# Mutating a minibinder against a phage tail terminator

The target is the tail terminator from unclassified Caudoviricetes, possibly just one domain of it.

Target sequence: MVDKHITYSDIERDSLASAFSFVMDYVDEFEAPTIAIVGYRRYSSEDDLADDTGGELMFSVSVSGDVN

Starting binder: SSSSTIAVVKIRKKASLGVGGVLSEADTVEIVGVAKKKKGTKANIPITIKISKKLLKAIEEDEDGELIEAILELFEEAEEELEELLEELEEEEQ

Computed backbone of the complex, before any changes:
Amino acid sequence: MVDKHITYSDIERDSLASAFSFVMDYVDEFEAPTIAIVGYRRYSSEDDLADDTGGELMFSVSVSGDVN
Amino acid sequence: SSSSTIAVVKIRKKASLGVGGVLSEADTVEIVGVAKKKKGTKANIPITIKISKKLLKAIEEDEDGELIEAILELFEEAEEELEELLEELEEEEQ
Repeated sequence: MVDKHITYSDIERDSLASAFSFVMDYVDEFEAPTIAIVGYRRYSSEDDLADDTGGELMFSVSVSGDVN
Repeated sequence: SSSSTIAVVKIRKKASLGVGGVLSEADTVEIVGVAKKKKGTKANIPITIKISKKLLKAIEEDEDGELIEAILELFEEAEEELEELLEELEEEEQ
């Protein structure tokens, strides 16, 4: 059977707890997963981005590795 | 294109969360921030949170959410540090 490298991912999770919940759903499929949670700011408008105001903290998340 | 990037700033923070009362690398979270400055634009500051599978299990068992809150505090500290470093680079470019 050929080993496969698989990635599960999502974007714009609105809390760190939600990002961890996504990871927990998939992590047991892997023996040695790579877990990446990337926090970033999402702004409602170009003016808010330029002023660095009102940015919402969002998380993108991935779980990847070899699967038997 | 990638040639528009004028600076790359990286920080690395490592913290032990003290889970389970036994000193272990599995209790450790690593926060890695890499910011790229593009000429004439505001920098986006993505910050990667690295954890072990074992720490993830401890987070799952923490009904009060204290571990998640601790990790978020580390994230916010790293974000502030990166913003300060990027501001220093902008001043040097003037």

Every structure and every change in binding here comes from computation, not experiment.

## L56K

If the budget covers only candidates that improve predicted binding, does L56K qualify? It doesn't; predicted binding goes down.

L56, in the binder's first helix, lies against the target's F20, V23, M24 and V27. With lysine, the complex cannot be modelled reliably, probably because a charge is costly to bury among these nonpolar side chains. The starting design remains the running best.

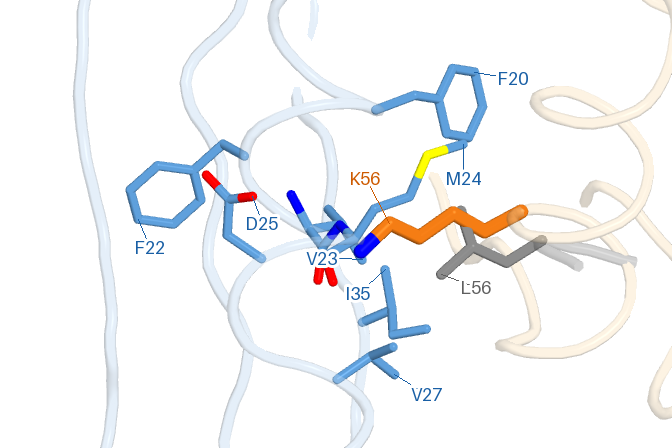
L56K overlaid on the earlier pose near target F20, V23, M24 and V27, with the old side chain gray, the new one orange and target residues blue. In every panel, a dashed line is a polar contact in that particular model; some don't hold up in repeat predictions, and the text doesn't count them.

## I59Q/E60I

What does I59Q/E60I do to predicted affinity? It lowers it sharply.

In the same helix, I59 touches the target's F20 and M24, and E60 touches M24. The candidate has no dependable docked structure. Polar glutamine may suit that greasy surface poorly, but the two mutations cannot be judged separately.

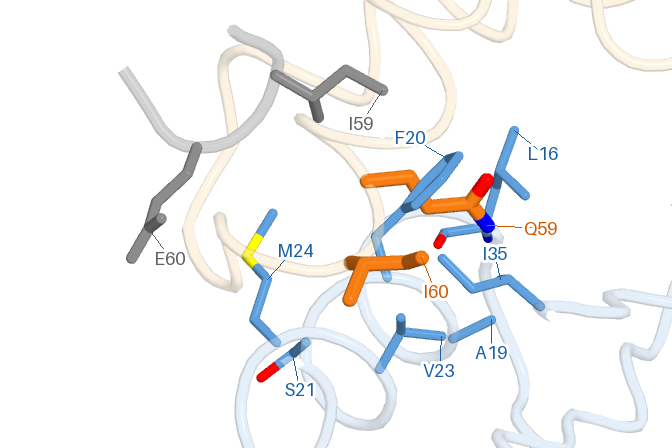
I59Q/E60I overlaid on the earlier pose near target F20 and M24.

## I59L

Does predicted binding survive I59L intact? No, it weakens.

Leucine keeps the contact with target F20 but loses M24, and the binder's I68 lets go of target A17. The two isomers are similarly hydrophobic, so shape seems to matter here.

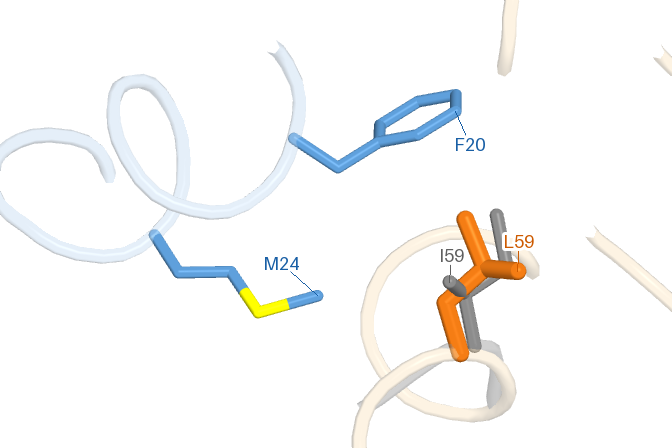
I59L with target F20 and M24.

## E60W

Does E60W make this a better binder in the model? Yes, it does.

Glutamate reaches only the target's M24, whereas tryptophan spreads over F20, S21 and M24. Its broad ring plausibly covers more of the target helix. The binder's I51 also gains a backbone hydrogen bond to target I35, and L56 gains contact with that residue. E60W is carried into the running best.

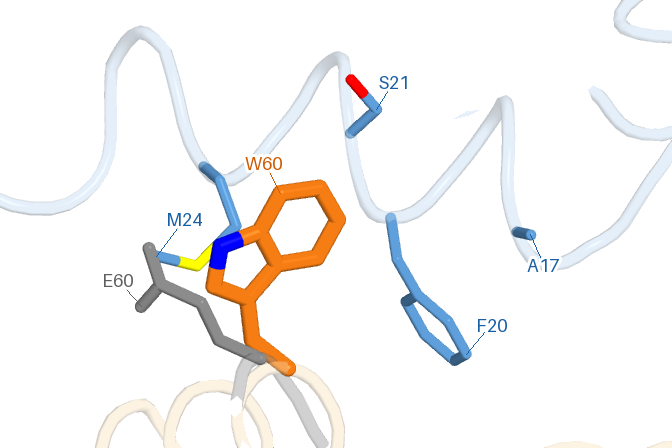
E60W with target F20, S21 and M24.

## K57D

True or false: K57D boosts predicted affinity? False; it goes down.

In the running best, the first helix's K57 forms a salt bridge with target D28. Aspartate gives that up and only grazes M24, while the binder's K53 loses its hydrogen bond to the target's F30 backbone. Replacing a positive charge with a negative one near D28 is the likely cost.

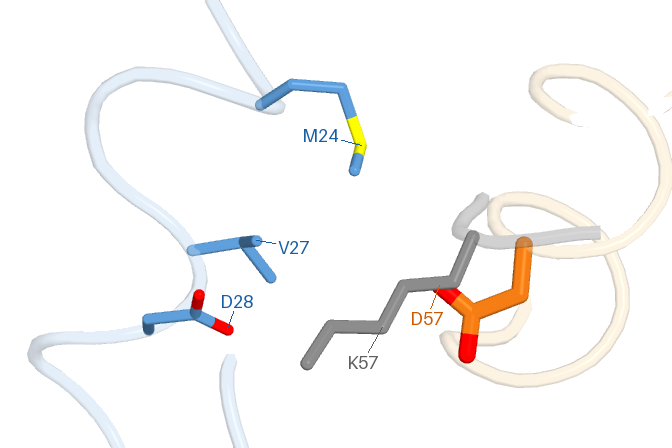
K57D with target M24, V27 and D28.

## W60Q/I68V

Does W60Q/I68V earn a place in a budget reserved for predicted gains? It doesn't; predicted binding is about flat.

Glutamine keeps only target M24 from tryptophan's footprint. In the binder's second helix, V68 touches target L16, A17 and F20, just as isoleucine does. Binder I59 regains M24, while K53 loses its salt bridge to D28. These contacts don't explain why giving up tryptophan costs so little, and neither mutation is kept.

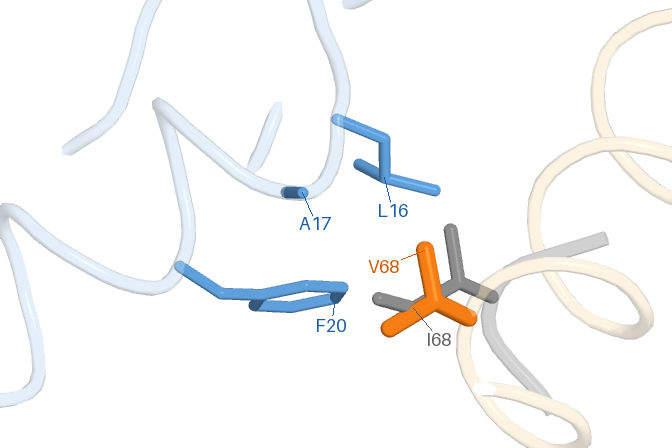
I68V, from the W60Q/I68V candidate, with target L16, A17 and F20.

## I49V/E79D

What happens to predicted affinity with I49V/E79D? It stays about the same.

Position 49 lies in the binder's third strand, and its backbone hydrogen bond to target I37 persists with valine, another strand-friendly residue. In the second helix, the shorter D79 loses glutamate's salt bridge to target R41, while binder I51 picks up contact with I37. The bridge may be dispensable, or the changes may offset each other. The running best stands.

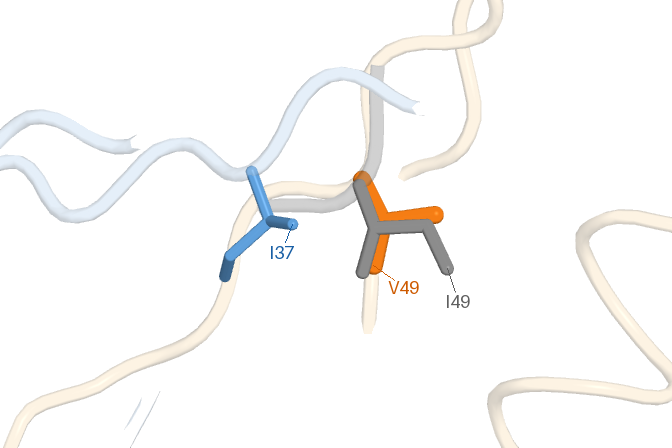
I49V, from the I49V/E79D candidate, with target I37.

## I51F

Does modelled binding come through I51F intact? Yes, and it improves.

From the third strand, I51 touches target F20 and I35. Phenylalanine keeps both, along with the backbone hydrogen bond to I35, and extends to I37. Its ring appears to fill the nonpolar space between the target's helix and strand more fully, even though binder I68 and I71 lose touch with F20. I51F joins E60W in the running best.

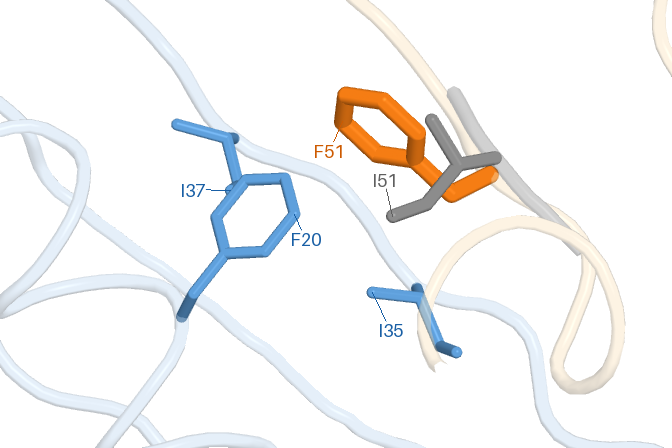
I51F with target F20, I35 and I37.

## F75W

Is the binder predicted to be better with F75W? No, it comes out far worse.

F75, in the second helix, rests on target I37, V38, G39 and F59. Tryptophan retains only G39, which suggests that the larger ring cannot settle into the same space.

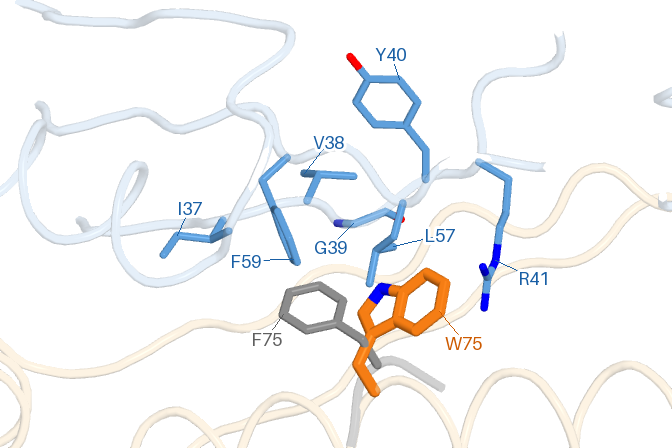
F75W with target I37, V38, G39 and F59.

## I47A

True or false: I47A is expected to raise affinity? False; expected affinity falls.

This third-strand residue makes a backbone hydrogen bond to target G39, and alanine preserves it, so the contacts don't account for the decline. Alanine may simply support the binder's strand less well than a beta-branched side chain does.

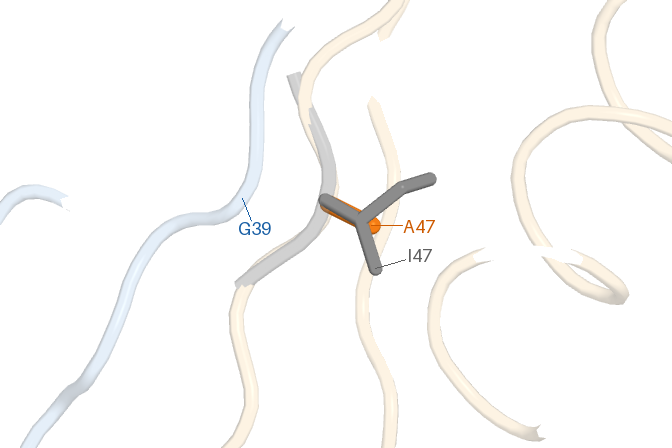
I47A with target G39.

## F51V

With funds only for stronger predicted binders, does F51V qualify? It doesn't; predicted binding drops.

Valine touches target I35 but loses F20, I37 and the backbone hydrogen bond. Binder I68 and I71 return to F20, apparently without making up for a side chain too small for the site.

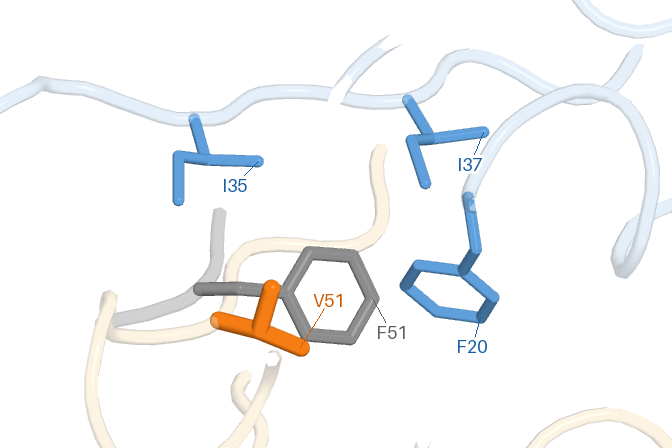
F51V with target F20, I35 and I37.

## K42Y

How does K42Y affect computed affinity? It leaves it roughly unchanged.

K42, in a binder loop, touches target L49 and forms a salt bridge with D52. Tyrosine keeps only L49, so this charge pair seems to contribute little. The mutation is not kept.

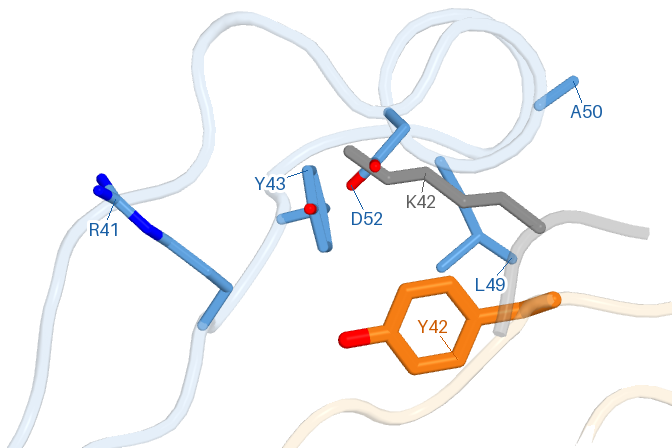
K42Y with target L49 and D52.

## F51Q

Does predicted binding withstand F51Q? No, it weakens greatly.

Glutamine merely brushes target I35, giving up F20, I37 and the backbone hydrogen bond. Binder L56 also loses target V23 and M24. A polar amide is probably a poor filler for this hydrophobic space.

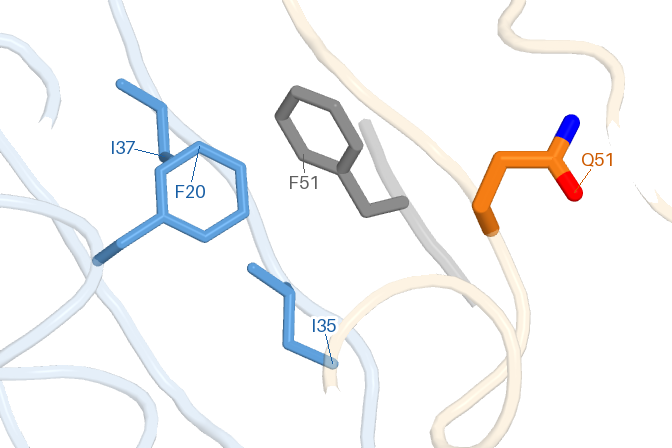
F51Q with target F20, I35 and I37.

## F51Y

Does F51Y make for a better binder, as computed? No, a much worse one.

Tyrosine keeps phenylalanine's contacts with target F20, I35 and I37, and the backbone hydrogen bond too. Binder K50 loses target A36, but the contacts hardly explain so large a fall. One possibility is that the added hydroxyl is buried without a hydrogen-bonding partner.

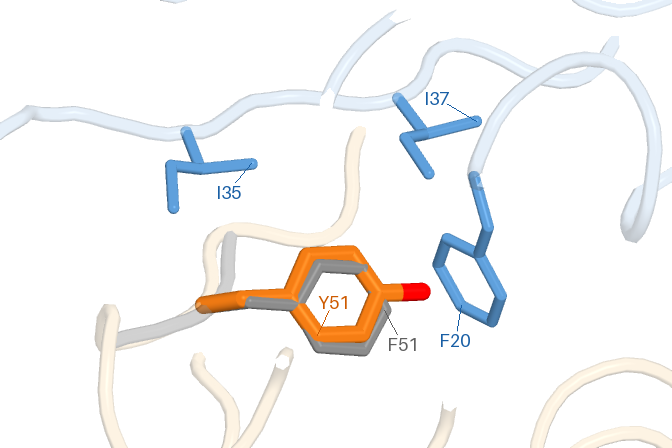
F51Y with target F20, I35 and I37.

## E76D

True or false: E76D increases modelled affinity? False; it stays about level.

E76, in the second helix, only skims target R41 and L57, and the shorter aspartate makes no lasting contact. There seems to be little to lose here, and the running best is unchanged.

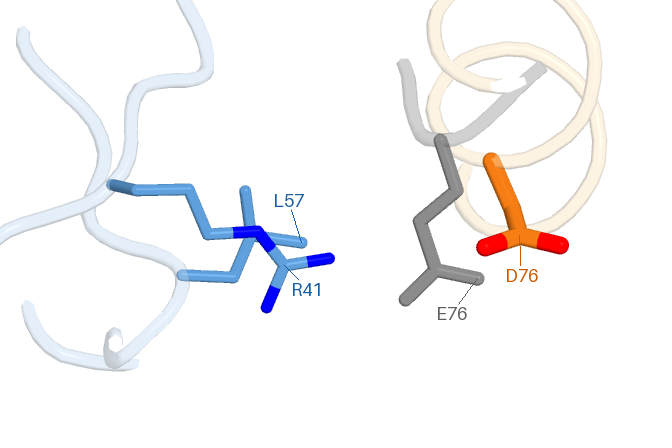
E76D with target R41 and L57.

## K50Y/L56V

If only predicted improvements are worth paying for, does K50Y/L56V qualify? It qualifies; predicted binding goes up.

On the third strand, K50 touches target A36, while tyrosine lies across both T34 and A36. In the first helix, V56 keeps target F20, V23 and I35 but releases M24, and binder I68 and I71 regain F20. Wider coverage of the target strand could help, as could a smaller nonpolar neighbor for F51, but neither mutation is tested alone. Both enter the running best.

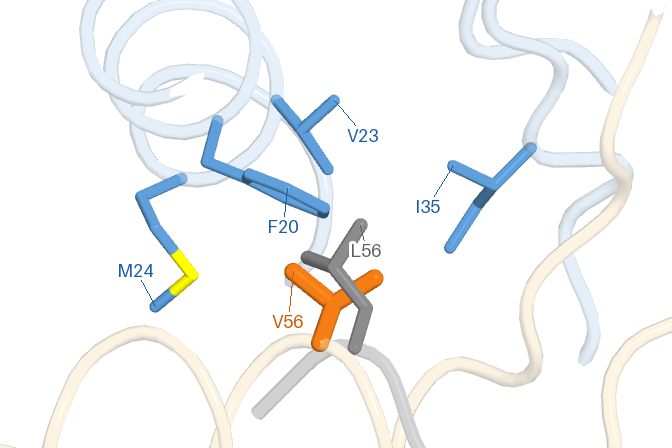
L56V, from the K50Y/L56V candidate, with target F20, V23, M24 and I35.

## K57Y

What does K57Y do to expected affinity? It lowers it steeply.

K57 lies against target M24 and pairs with D28. With tyrosine, no trustworthy binding arrangement emerges. Like aspartate, tyrosine removes the positive charge, which suggests that D28 needs its partner.

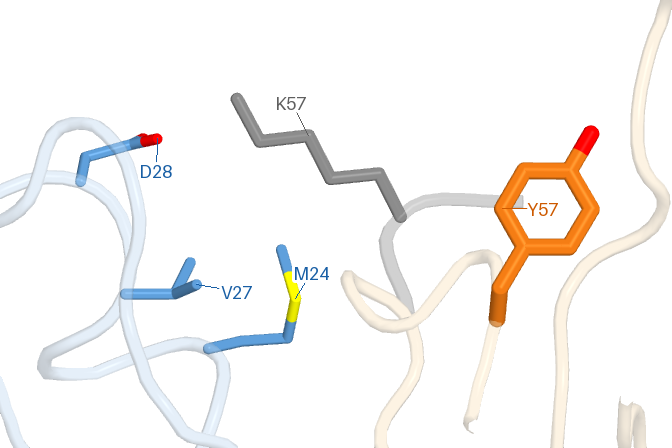
K57Y overlaid on the earlier pose near target M24, V27 and D28.

## I68V

Is predicted binding intact after I68V? No, it is far weaker.

I68 touches target L16, A17 and F20, and with valine the binder's placement becomes uncertain. The same mutation is tolerated alongside W60Q in an earlier design, so its effect seems to depend on the surrounding residues. Here, isoleucine's extra carbon may be needed to hold the second helix against the target.

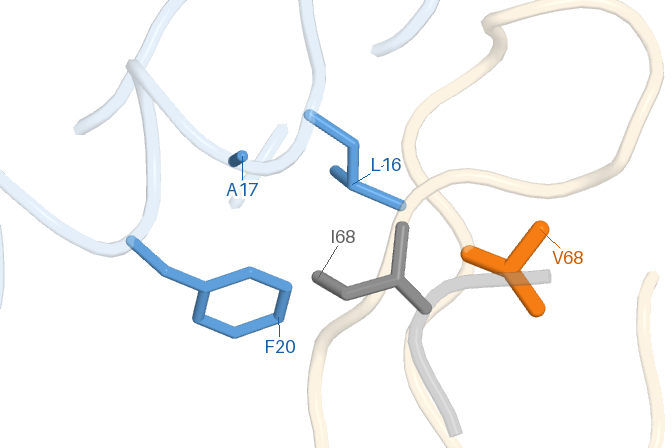
I68V overlaid on the earlier pose near target L16, A17 and F20.

## K57Y/I68V

Does K57Y/I68V yield a better predicted binder? No, a far worse one.

The candidate removes the lysine that pairs with target D28 and shortens the side chain facing L16, A17 and F20. As with each mutation alone, the complex cannot be modelled with confidence, and there is no sign that either rescues the other.

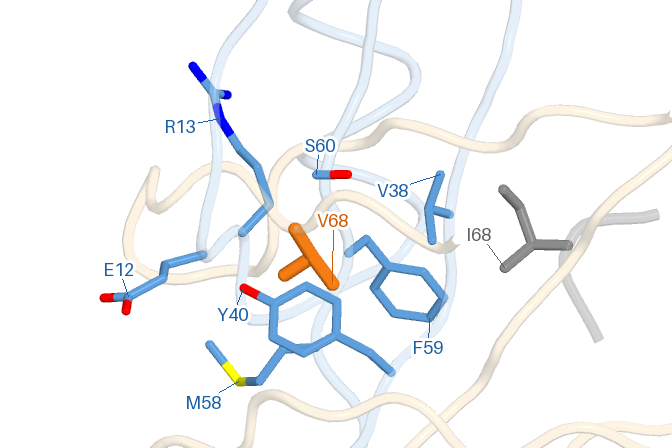
I68V, from the K57Y/I68V candidate, overlaid on the earlier pose with target residues including E12, R13, V38 and F59.

## What this target wants from a binder

The best design overall carries K50Y/I51F/L56V/E60W. It is predicted to bind far better than the starting design, with a confidently modelled interface.

Final binder: SSSSTIAVVKIRKKASLGVGGVLSEADTVEIVGVAKKKKGTKANIPITIYFSKKLVKAIWEDEDGELIEAILELFEEAEEELEELLEELEEEEQ

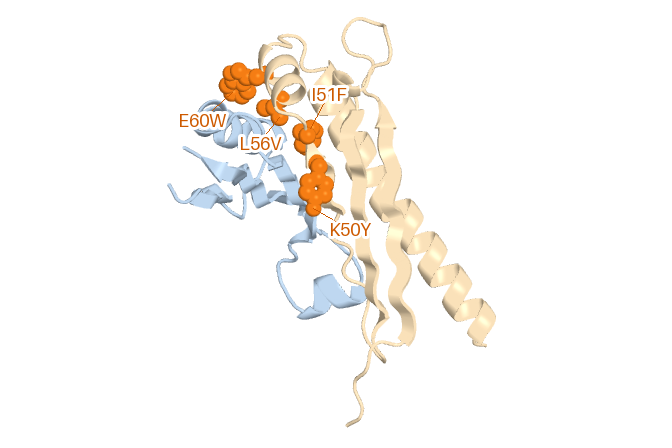
The final complex, with the target pale blue, the binder pale orange and side chains that differ from the start as orange spheres.

The predictions favor a binder strand that pairs, through backbone hydrogen bonds at 47, 49 and 51, with the target's G39, I37 and I35. Isoleucine does better than alanine at 47. At 51, phenylalanine is preferred against target F20, I35 and I37, while smaller side chains, glutamine and even tyrosine fare worse.

Over the target helix from L16 to M24, the predictions favor closely fitted hydrophobic residues: isoleucine at 59 and 68, tryptophan at 60 and a nonpolar side chain at 56. Valine at 56 is supported only together with Y50. Position 75 prefers phenylalanine to tryptophan.

Among the charged contacts, lysine at 57 opposite target D28 has the clearest support. K53 also pairs with D28 but is never mutated, and the salt bridges from 42 and 79 appear less important. The predictions argue against putting charged or polar groups into the hydrophobic center, removing the charge at 57, or assuming that a conservative swap is harmless.